The binder, an antibody Fv, covers a largely helical surface of the anti-sigma F factor antagonist from Eubacteriales, where nonpolar side chains and glycines lie among arginines and lysines.

Target sequence: MNLEFEYIKEDKLLIVKIIAEIDHHTTEKLRRKIDNEITRYMPRKVIFNFDKVSFMDSAGIGMIIGRYKIIKMLGGELEIKNVSRSIRKVFEMSGITKIIKLEEGEVYA

Starting Fv: VH: QVQLVQSGAEVKKPGASVKVSCKASGYIFTRYTISWVRQAPGQGIEWMGWILVLYGKTNYAQKVQGRVTMTTDRSTSTAYMDLRSLRSDDTAVYYCARDSFDFSSSDGDWGGMDVWGQGTTVTVSS VL: DVVMTQSPLSLPVTLGQPASISCRSSQSLLFGLFNFGINWFQQRPGQSPRRLIYKLSSRASGVPDRFSGSGSGTDFTLKISRVEAEDVGFYYCMQNLFLRYTFGGGTKVEIK

Predicted structure:
């Protein structure tokens, strides 16, 4: 089991806890499961919890970007939380932090 | 083969409505977004809106917001564009076009409007 | 809404010579380091538009390799390495990065 989902109905919030490396071996399965839950709940907000994510490559970045666009087209919001230092660097090198806010510690004011 | 086939030409008076159909074939209709655009005589292309077929979610261009409704009938794989309160400057060729919805990995087709209908001429005259 | 500005509006070309069409956006079309939302279309006389280029530089199926796209951020270019008679028509850039799509004003390519 490489994903855990929690839906908080009163906030229309879907929390996706990723318990896997996010790479070319895993992204297709992760994407399908996440998309199924988005379709099921039609959330206003999605939080990706990266607490257990130790590795992510360019395929993983692509998956995250795709989910961001889908959620925005549906009128929702995407946040990413609990990103490790190494994963934050992957996001920063891709330029994604300029678009998707990382909610780990205080964002510059 | 992927095809979008539109309904025939329409002549309307100002104040009327028009509903253009766009029948899709050769692909799974719910996996894609349908955009509608128009082109007035001698002018460029103007985007009118899209419908995200699977969810029924729409987004309209500001210029036509309030006058346009985009819908689909999944049982016939047909998209519709209904434009109300027609004015003479709505005279144009109207096109439907398919966008990609599936944003899998960075290798996917992220572009818009990969397949176009043949166009439907709508003439609004008094 | 994002404004897409094309130049030139009219481009007379000589057969066999290169041609270049510019498109500028009023806002950056970068998503991170990616130029996903820039597309180019061709409309031959009397025909529906067809997609030539998507995702900045990817050629659509069936598009000859004489067509190429390049650029970044706000400045984009469509090039035809050797113009052929069948390339006559209008060319449009379009952005689909933002929720409301916008087209450039078009460039008419004609043989001089």
């Amino acid at each position: 089991m490489n994903l855990e989902f929690e839906y908080i109905k009163e906030d229309k919030l879907l929390i996706v806890k990723i318990i896997a490396e996010i790479d070319h071996h895993t992204t297709e399965k992760l994407r399908r499961k996440i998309d199924n839950e988005i379709t099921r709940y039609m959330p206003r907000k999605v939080i990706f919890n990266f607490d257990k994510v130790s590795f992510m490559d360019s395929a993983g970045i692509g998956m995250i970007i795709g989910r961001y666009k889908i959620i925005k087209m549906l009128g929702g919001e995407l946040e990413i939380k609990n990103v490790s230092r190494s994963i934050r660097k992957v996001f920063e090198m891709s330029g994604i932090t300029k678009i998707i806010k990382l909610e780990e510690g205080e964002v510059y004011a | 083969q992927v095809q979008l086939v539109q309904s025939g030409a329409e002549v309307k008076k100002p104040g009327a409505s028009v509903k253009v159909s766009c029948k899709a074939s050769g692909y799974i209709f719910t996996r894609y977004t349908i955009s509608w655009v128009r082109q007035a005589p001698g002018q460029g292309i103007e985007w009118m809106g899209w419908i995200l077929v699977l969810y029924g979610k729409t987004n309209y261009a500001q210029k036509v917001q309030g006058r346009v409704t985009m819908t689909t009938d999944r049982s016939t794989s047909t998209a519709y564009m209904d434009l109300r309160s027609l004015r003479s400057d709505d005279t144009a060729v109207y096109y439907c076009a398919r966008d990609s919805f599936d944003f899998s990995s960075s290798d996917g087709d992220w572009g818009g409007m990969d397949v176009w209908g043949q166009g439907t001429t709508v003439t609004v005259s008094s | 809404d994002v404004v897409m500005t094309q130049s030139p509006l009219s481009l007379p070309v000589t057969l066999g010579q290169p041609a270049s069409i510019s498109c500028r956006s009023s806002q950056s079309l970068l998503f991170g380091l990616f130029n996903f939302g820039i597309n180019w279309f061709q409309q031959r006389p009397g025909q529906s538009p067809r997609r030539l280029i998507y995702k900045l530089s990817s050629r659509a199926s069936g598009v000859p390799d004489r067509f190429s796209g390049s650029g970044s951020g706000t400045d984009f270019t469509l090039k035809i390495s050797r113009v052929e008679a069948e390339d006559v028509g209008f060319y449009y850039c379009m952005q689909n990065l933002f929720l409301r799509y916008t087209f450039g004003g078009g460039t008419k390519v004609e043989i001089k």

Every structure described here, and every gain, loss or lack of change in binding, is computed rather than measured. Binder residues are marked HC (heavy chain) or LC (light chain) and numbered sequentially along each chain; unmarked residues belong to the target. Each variant is made from the best design so far, called the template.

The first variant combines HC p.Trp110Gln, LC p.Leu97Ser and LC p.Leu99Trp. HC Trp110, in CDR-H3, rests against Ile65 and Gly66; in CDR-L3, LC Leu99 meets Met73 and LC Leu97 has no stable contact. The substitutions leave the predicted hold on the target far looser. No reliable pose emerges, so contacts cannot explain the loss, although replacing two hydrophobic side chains with polar ones may contribute.

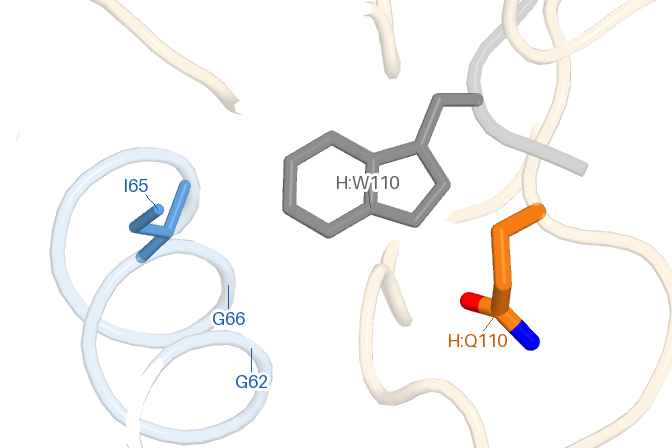
HC p.Trp110Gln beside Gly62, Ile65 and Gly66, with the old side chain gray, the new one orange and target residues blue. Here and below, any dashes link polar atoms that lie close in one sampled model; the text follows the consensus of the predictions, so the two can differ.

The next variant carries HC p.Asp102Leu and HC p.Ser105Gly, both in CDR-H3, with LC p.Leu99Thr. HC Asp102 has no regular partner, HC Ser105 grazes Gly62 and Met63, and LC Leu99 lies against Met73. The modelled grip is about the same as before, and the template is kept. All three new residues make only glancing contacts. HC Phe103 gains Asp35 but loses Met73 and its backbone hydrogen bond to Arg67, while HC Ser104 stops packing against target Arg31.

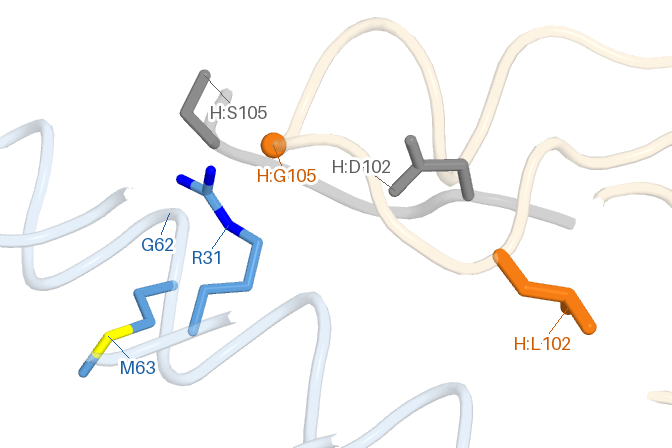
HC p.Ser105Gly and HC p.Asp102Leu with target Arg31, Gly62 and Met63.

HC p.Thr33Val alters a CDR-H1 residue that only brushes Met73. Predicted binding rises, and this variant becomes the template. The valine packs against Met73, probably because a methyl in place of the hydroxyl offers the methionine a more nonpolar surface of similar shape.

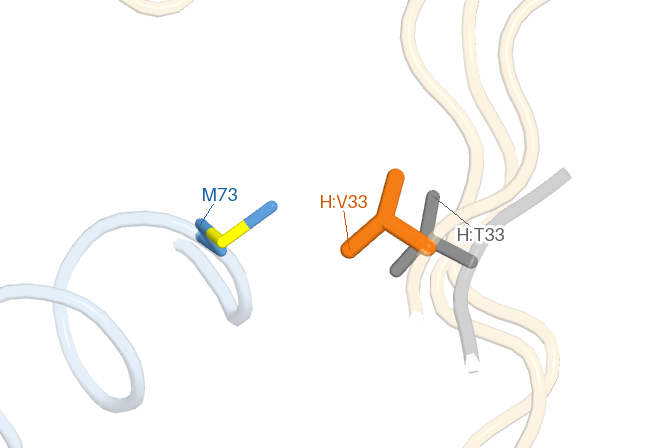
HC p.Thr33Val beside target Met73.

HC p.Lys57Val, HC p.Ser104Leu and HC p.Trp110Gln come together. In the template, HC Lys57 of CDR-H2 contacts Leu74, HC Ser104 makes a backbone hydrogen bond to target Arg31, and HC Trp110 lies against Ile65 and Lys69. The set leaves the computed hold looser and is discarded. The pose shifts: the valine keeps Leu74, the leucine meets Gly62, the glutamine finds no stable partner, and LC Leu33 loses Ser94. Loss of tryptophan packing is a plausible cause, though it is not isolated here.

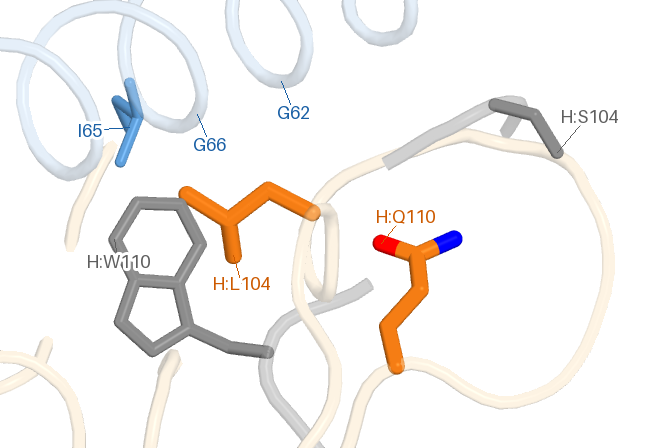
HC p.Ser104Leu and HC p.Trp110Gln near target Gly62, Ile65 and Gly66, with the old binder laid onto the new pose.

Another variant joins HC p.Arg31Asp, HC p.Ser104Gly and LC p.Phe31Leu. HC Arg31, in CDR-H1, makes no lasting contact, HC Ser104 has its backbone bond to target Arg31, and LC Phe31, in CDR-L1, spans Ile65, Tyr68, Ile96 and Ile99. The predicted grip is looser than before, so the template stands. The aspartate remains unengaged, the glycine only skims target Arg31, and the leucine retains just Ile65 and Ile99. LC Phe34 also loses Ser94. Reduced coverage of this hydrophobic patch may account for the decline.

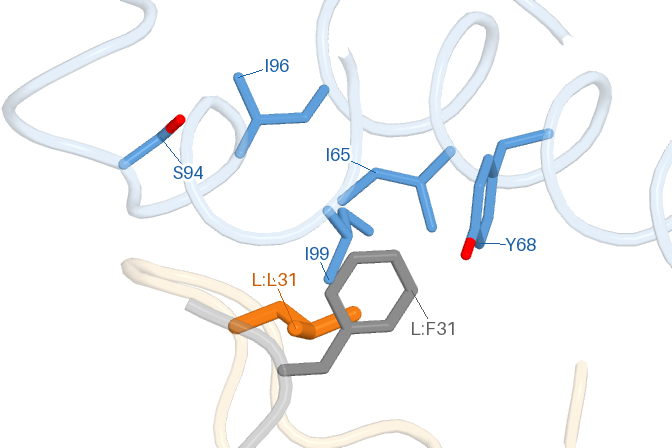
LC p.Phe31Leu with target Ile65, Tyr68, Ser94, Ile96 and Ile99.

HC p.Trp110Phe, alone, changes the ring that meets Ile65 and Lys69. Modelled binding drops, and the tryptophan is retained. The phenylalanine contacts Ile65 and Gly66 but not Lys69. Aromatic character alone thus seems insufficient; the larger indole probably covers this helix better.

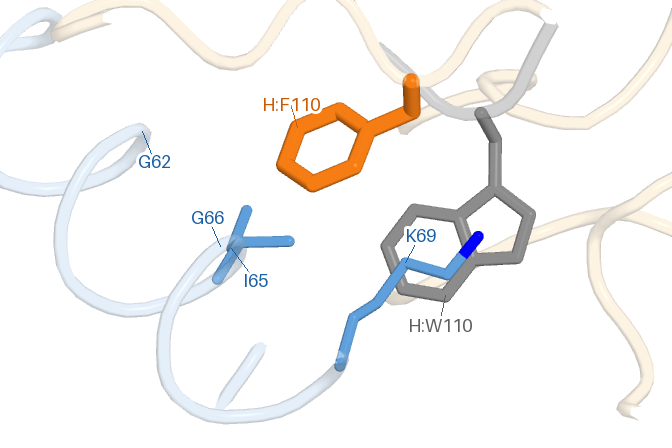
HC p.Trp110Phe with target Gly62, Ile65, Gly66 and Lys69.

HC p.Tyr32Arg, HC p.Phe103Ile and LC p.Phe34Leu alter three loops. HC Tyr32 lacks a stable contact, HC Phe103 touches Ile70 and Met73 and makes a backbone bond to Arg67, and LC Phe34 rests on Ser94. Together they leave the predicted hold tighter, and all three enter the template. The arginine stays unengaged, and the isoleucine keeps Arg67 and Ile70. LC Leu34 reaches Ile65, Gly95 and Ile99 and forms a main-chain hydrogen bond with Ser94, while LC Phe31 trades Ile65 and Tyr68 for Lys98. The branched leucine may fit this patch better than a flat ring, but its contribution cannot be separated from the others.

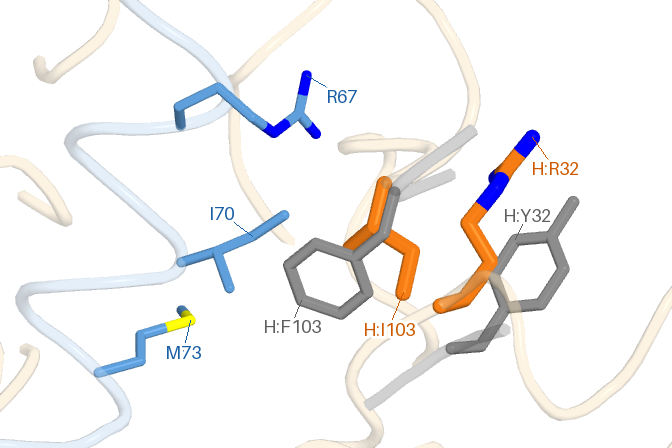
HC p.Phe103Ile and HC p.Tyr32Arg with target Arg67, Ile70 and Met73.

LC p.Phe31Tyr adds a hydroxyl to the ring now lying against Lys98 and Ile99. The variant's expected grip is neither appreciably tighter nor looser, and the phenylalanine stays. The tyrosine has the same partners, suggesting that its hydroxyl is tolerated but adds little.

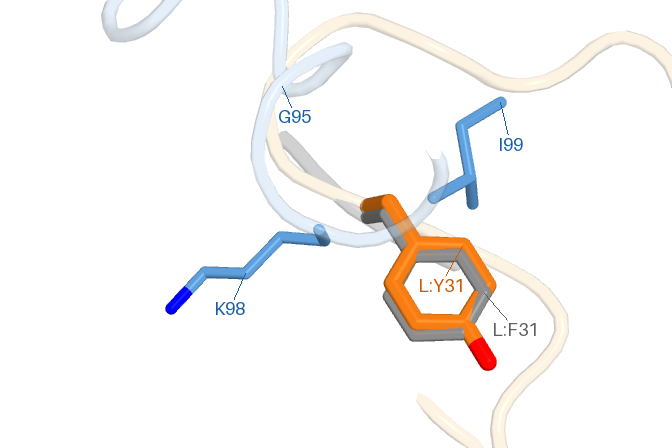
LC p.Phe31Tyr with target Gly95, Lys98 and Ile99.

HC p.Ser104Glu places an acid at the residue that makes a backbone bond to target Arg31. Computed binding stays level, and the substitution is not adopted. The glutamate keeps that bond and packs against the arginine without forming a salt bridge. Any benefit may be offset as HC Ser106 loses packing with Met63 and LC Leu33 loses its hydrogen bond with Ser94.

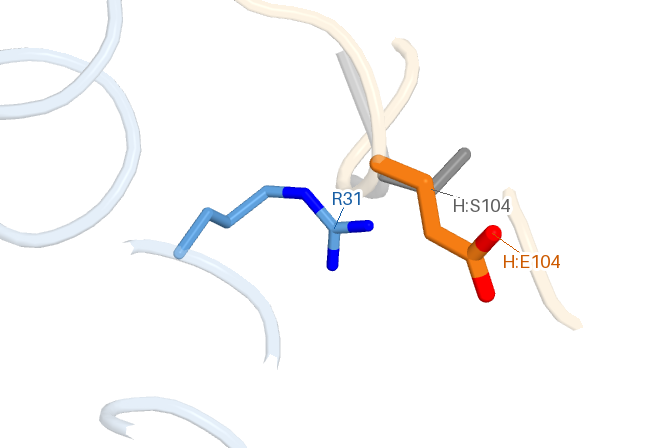
HC p.Ser104Glu beside target Arg31.

HC p.Leu54Lys, HC p.Asp109Tyr and LC p.Leu97Phe change residues in CDR-H2, CDR-H3 and CDR-L3 that have no consistent target contact. They leave the modelled hold tighter, giving a new template. The tyrosine settles against Ile65 and the phenylalanine against Ile99, while the lysine grazes Thr39. HC Gly108 gains a main-chain hydrogen bond with Gly62, although some heavy-chain packing against Gly62, Met63 and Met73 is lost. The rings probably help by burying more of the two isoleucines, but no substitution is tested alone.

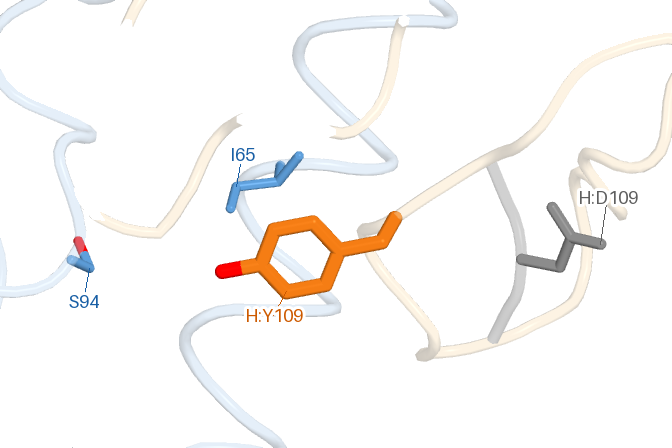
HC p.Asp109Tyr near target Ile65 and Ser94, with the old binder laid onto the new pose.

HC p.Lys54Tyr, HC p.Ser104Trp and LC p.Leu30Trp introduce three aromatics. HC Lys54 brushes Thr39, HC Ser104 has its backbone bond to target Arg31, and LC Leu30, in CDR-L1, has no regular partner. The predicted grip is looser than before, and the set is dropped. The rings add no contacts, and HC Leu52 loses Leu74. Bulk that finds no surface to cover may simply disturb neighbouring packing.

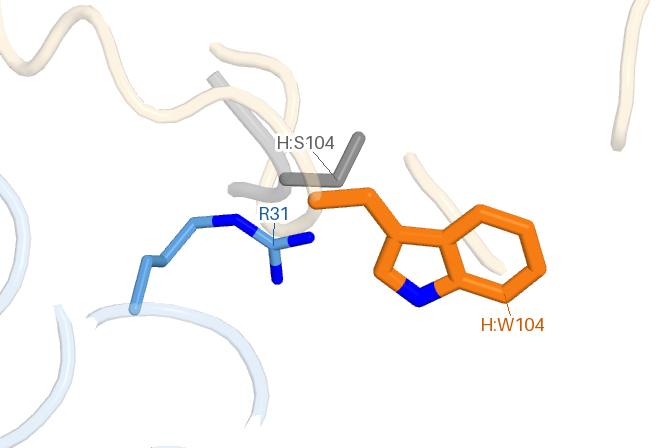
HC p.Ser104Trp beside target Arg31.

The next combination is HC p.Ser106Asp, HC p.Asp107Ser and LC p.Tyr101Trp. HC Ser106 shares a main-chain hydrogen bond with Met63, HC Asp107 skims Gly62, and LC Tyr101, in CDR-L3, lightly touches Lys69 and Met73. Predicted binding stays level, leaving the template unchanged. HC Asp106 forms salt bridges with target Arg31 and Arg67, but the other two new residues make no stable contact. Loss of the HC Gly108 bond and of some light-chain packing, along with the cost of desolvating charges, may cancel the gain.

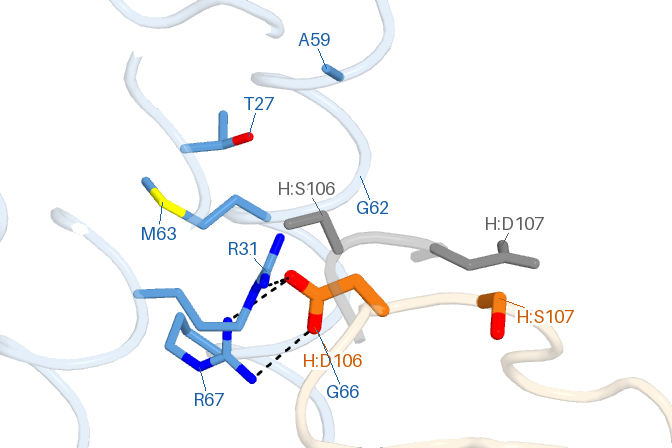
HC p.Ser106Asp and HC p.Asp107Ser with target residues including Arg31, Gly62, Met63 and Arg67.

The reversion HC p.Val33Thr accompanies HC p.Ser104Gly and LC p.Leu30Val. The outgoing valine contacts Met73, the serine bonds to target Arg31, and the leucine is unengaged. The substitutions leave the computed hold much as it was, and none is kept. The glycine preserves the backbone bond, LC Val30 finds no partner, and the threonine packs against Met73, as HC Leu52 now does in place of Leu74. The earlier advantage of valine may therefore depend on context, or be masked by the accompanying changes.

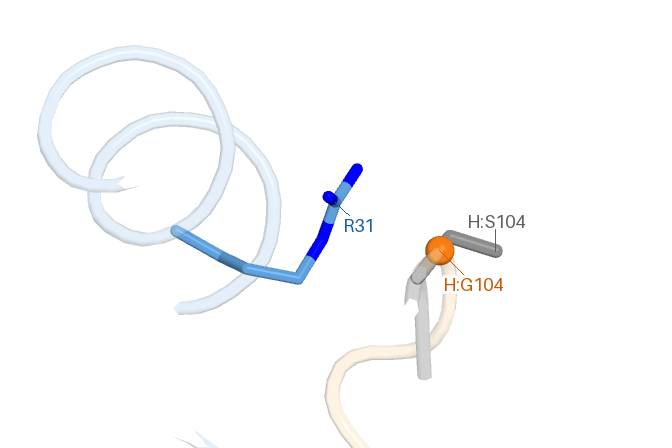
HC p.Ser104Gly beside target Arg31.

HC p.Arg31Thr and LC p.Leu30Val, at positions without stable contacts, are combined with LC p.Leu33Phe. LC Leu33, in CDR-L1, rests on Ser94 and shares a main-chain hydrogen bond with it. The modelled grip is essentially unchanged, and the template is retained. The phenylalanine keeps both interactions and adds Met93, while the other two positions stay unengaged. The extra ring contact apparently adds little.

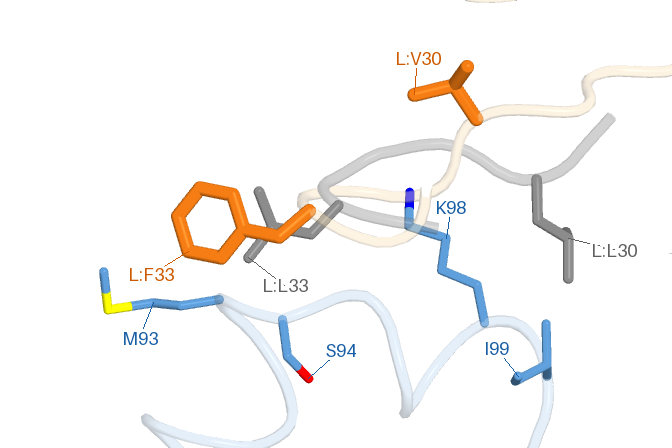
LC p.Leu33Phe and LC p.Leu30Val with target Met93, Ser94, Lys98 and Ile99.

The best design carries HC p.Tyr32Arg, p.Thr33Val, p.Leu54Lys, p.Phe103Ile and p.Asp109Tyr, together with LC p.Phe34Leu and p.Leu97Phe. It is predicted to bind far better than the starting Fv, with a confidently modelled interface.

Final Fv: VH: QVQLVQSGAEVKKPGASVKVSCKASGYIFTRRVISWVRQAPGQGIEWMGWILVKYGKTNYAQKVQGRVTMTTDRSTSTAYMDLRSLRSDDTAVYYCARDSFDISSSDGYWGGMDVWGQGTTVTVSS VL: DVVMTQSPLSLPVTLGQPASISCRSSQSLLFGLLNFGINWFQQRPGQSPRRLIYKLSSRASGVPDRFSGSGSGTDFTLKISRVEAEDVGFYYCMQNFFLRYTFGGGTKVEIK

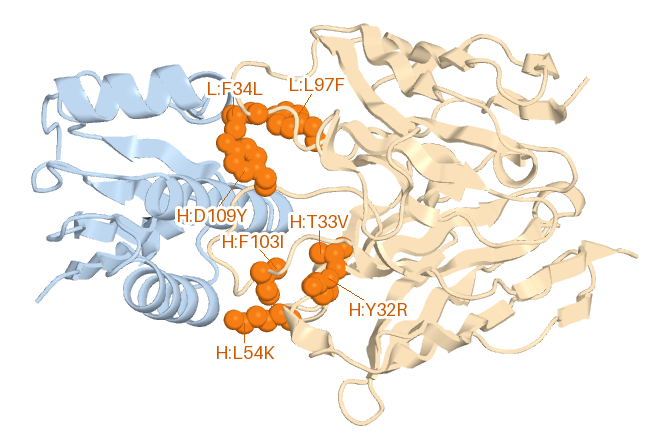
The whole final complex, with the target pale blue, the binder pale orange and side chains that differ from the start as orange spheres.

The predictions favor nonpolar coverage of two target patches. Around Met73 and Leu74, it comes from HC Val33, HC Trp50, HC Leu52, HC Lys57 and LC Leu99, along with HC Tyr55, which also hydrogen-bonds to Thr39. Around Ile65 and Ile99, they favor tryptophan at HC 110 and, on evidence from combined substitutions, leucine at LC 34 and aromatic rings at HC 109 and LC 97. HC Phe101 and HC Ile103 cover Ile70, while backbone hydrogen bonds come from small residues at HC 104, 106 and 108 and from LC Leu33. Acids placed near the target's arginines bring no net predicted gain. The changes to avoid are a smaller or polar side chain at HC 110 and, less certainly, leucine at LC 31 or bulky rings that reach no new target surface.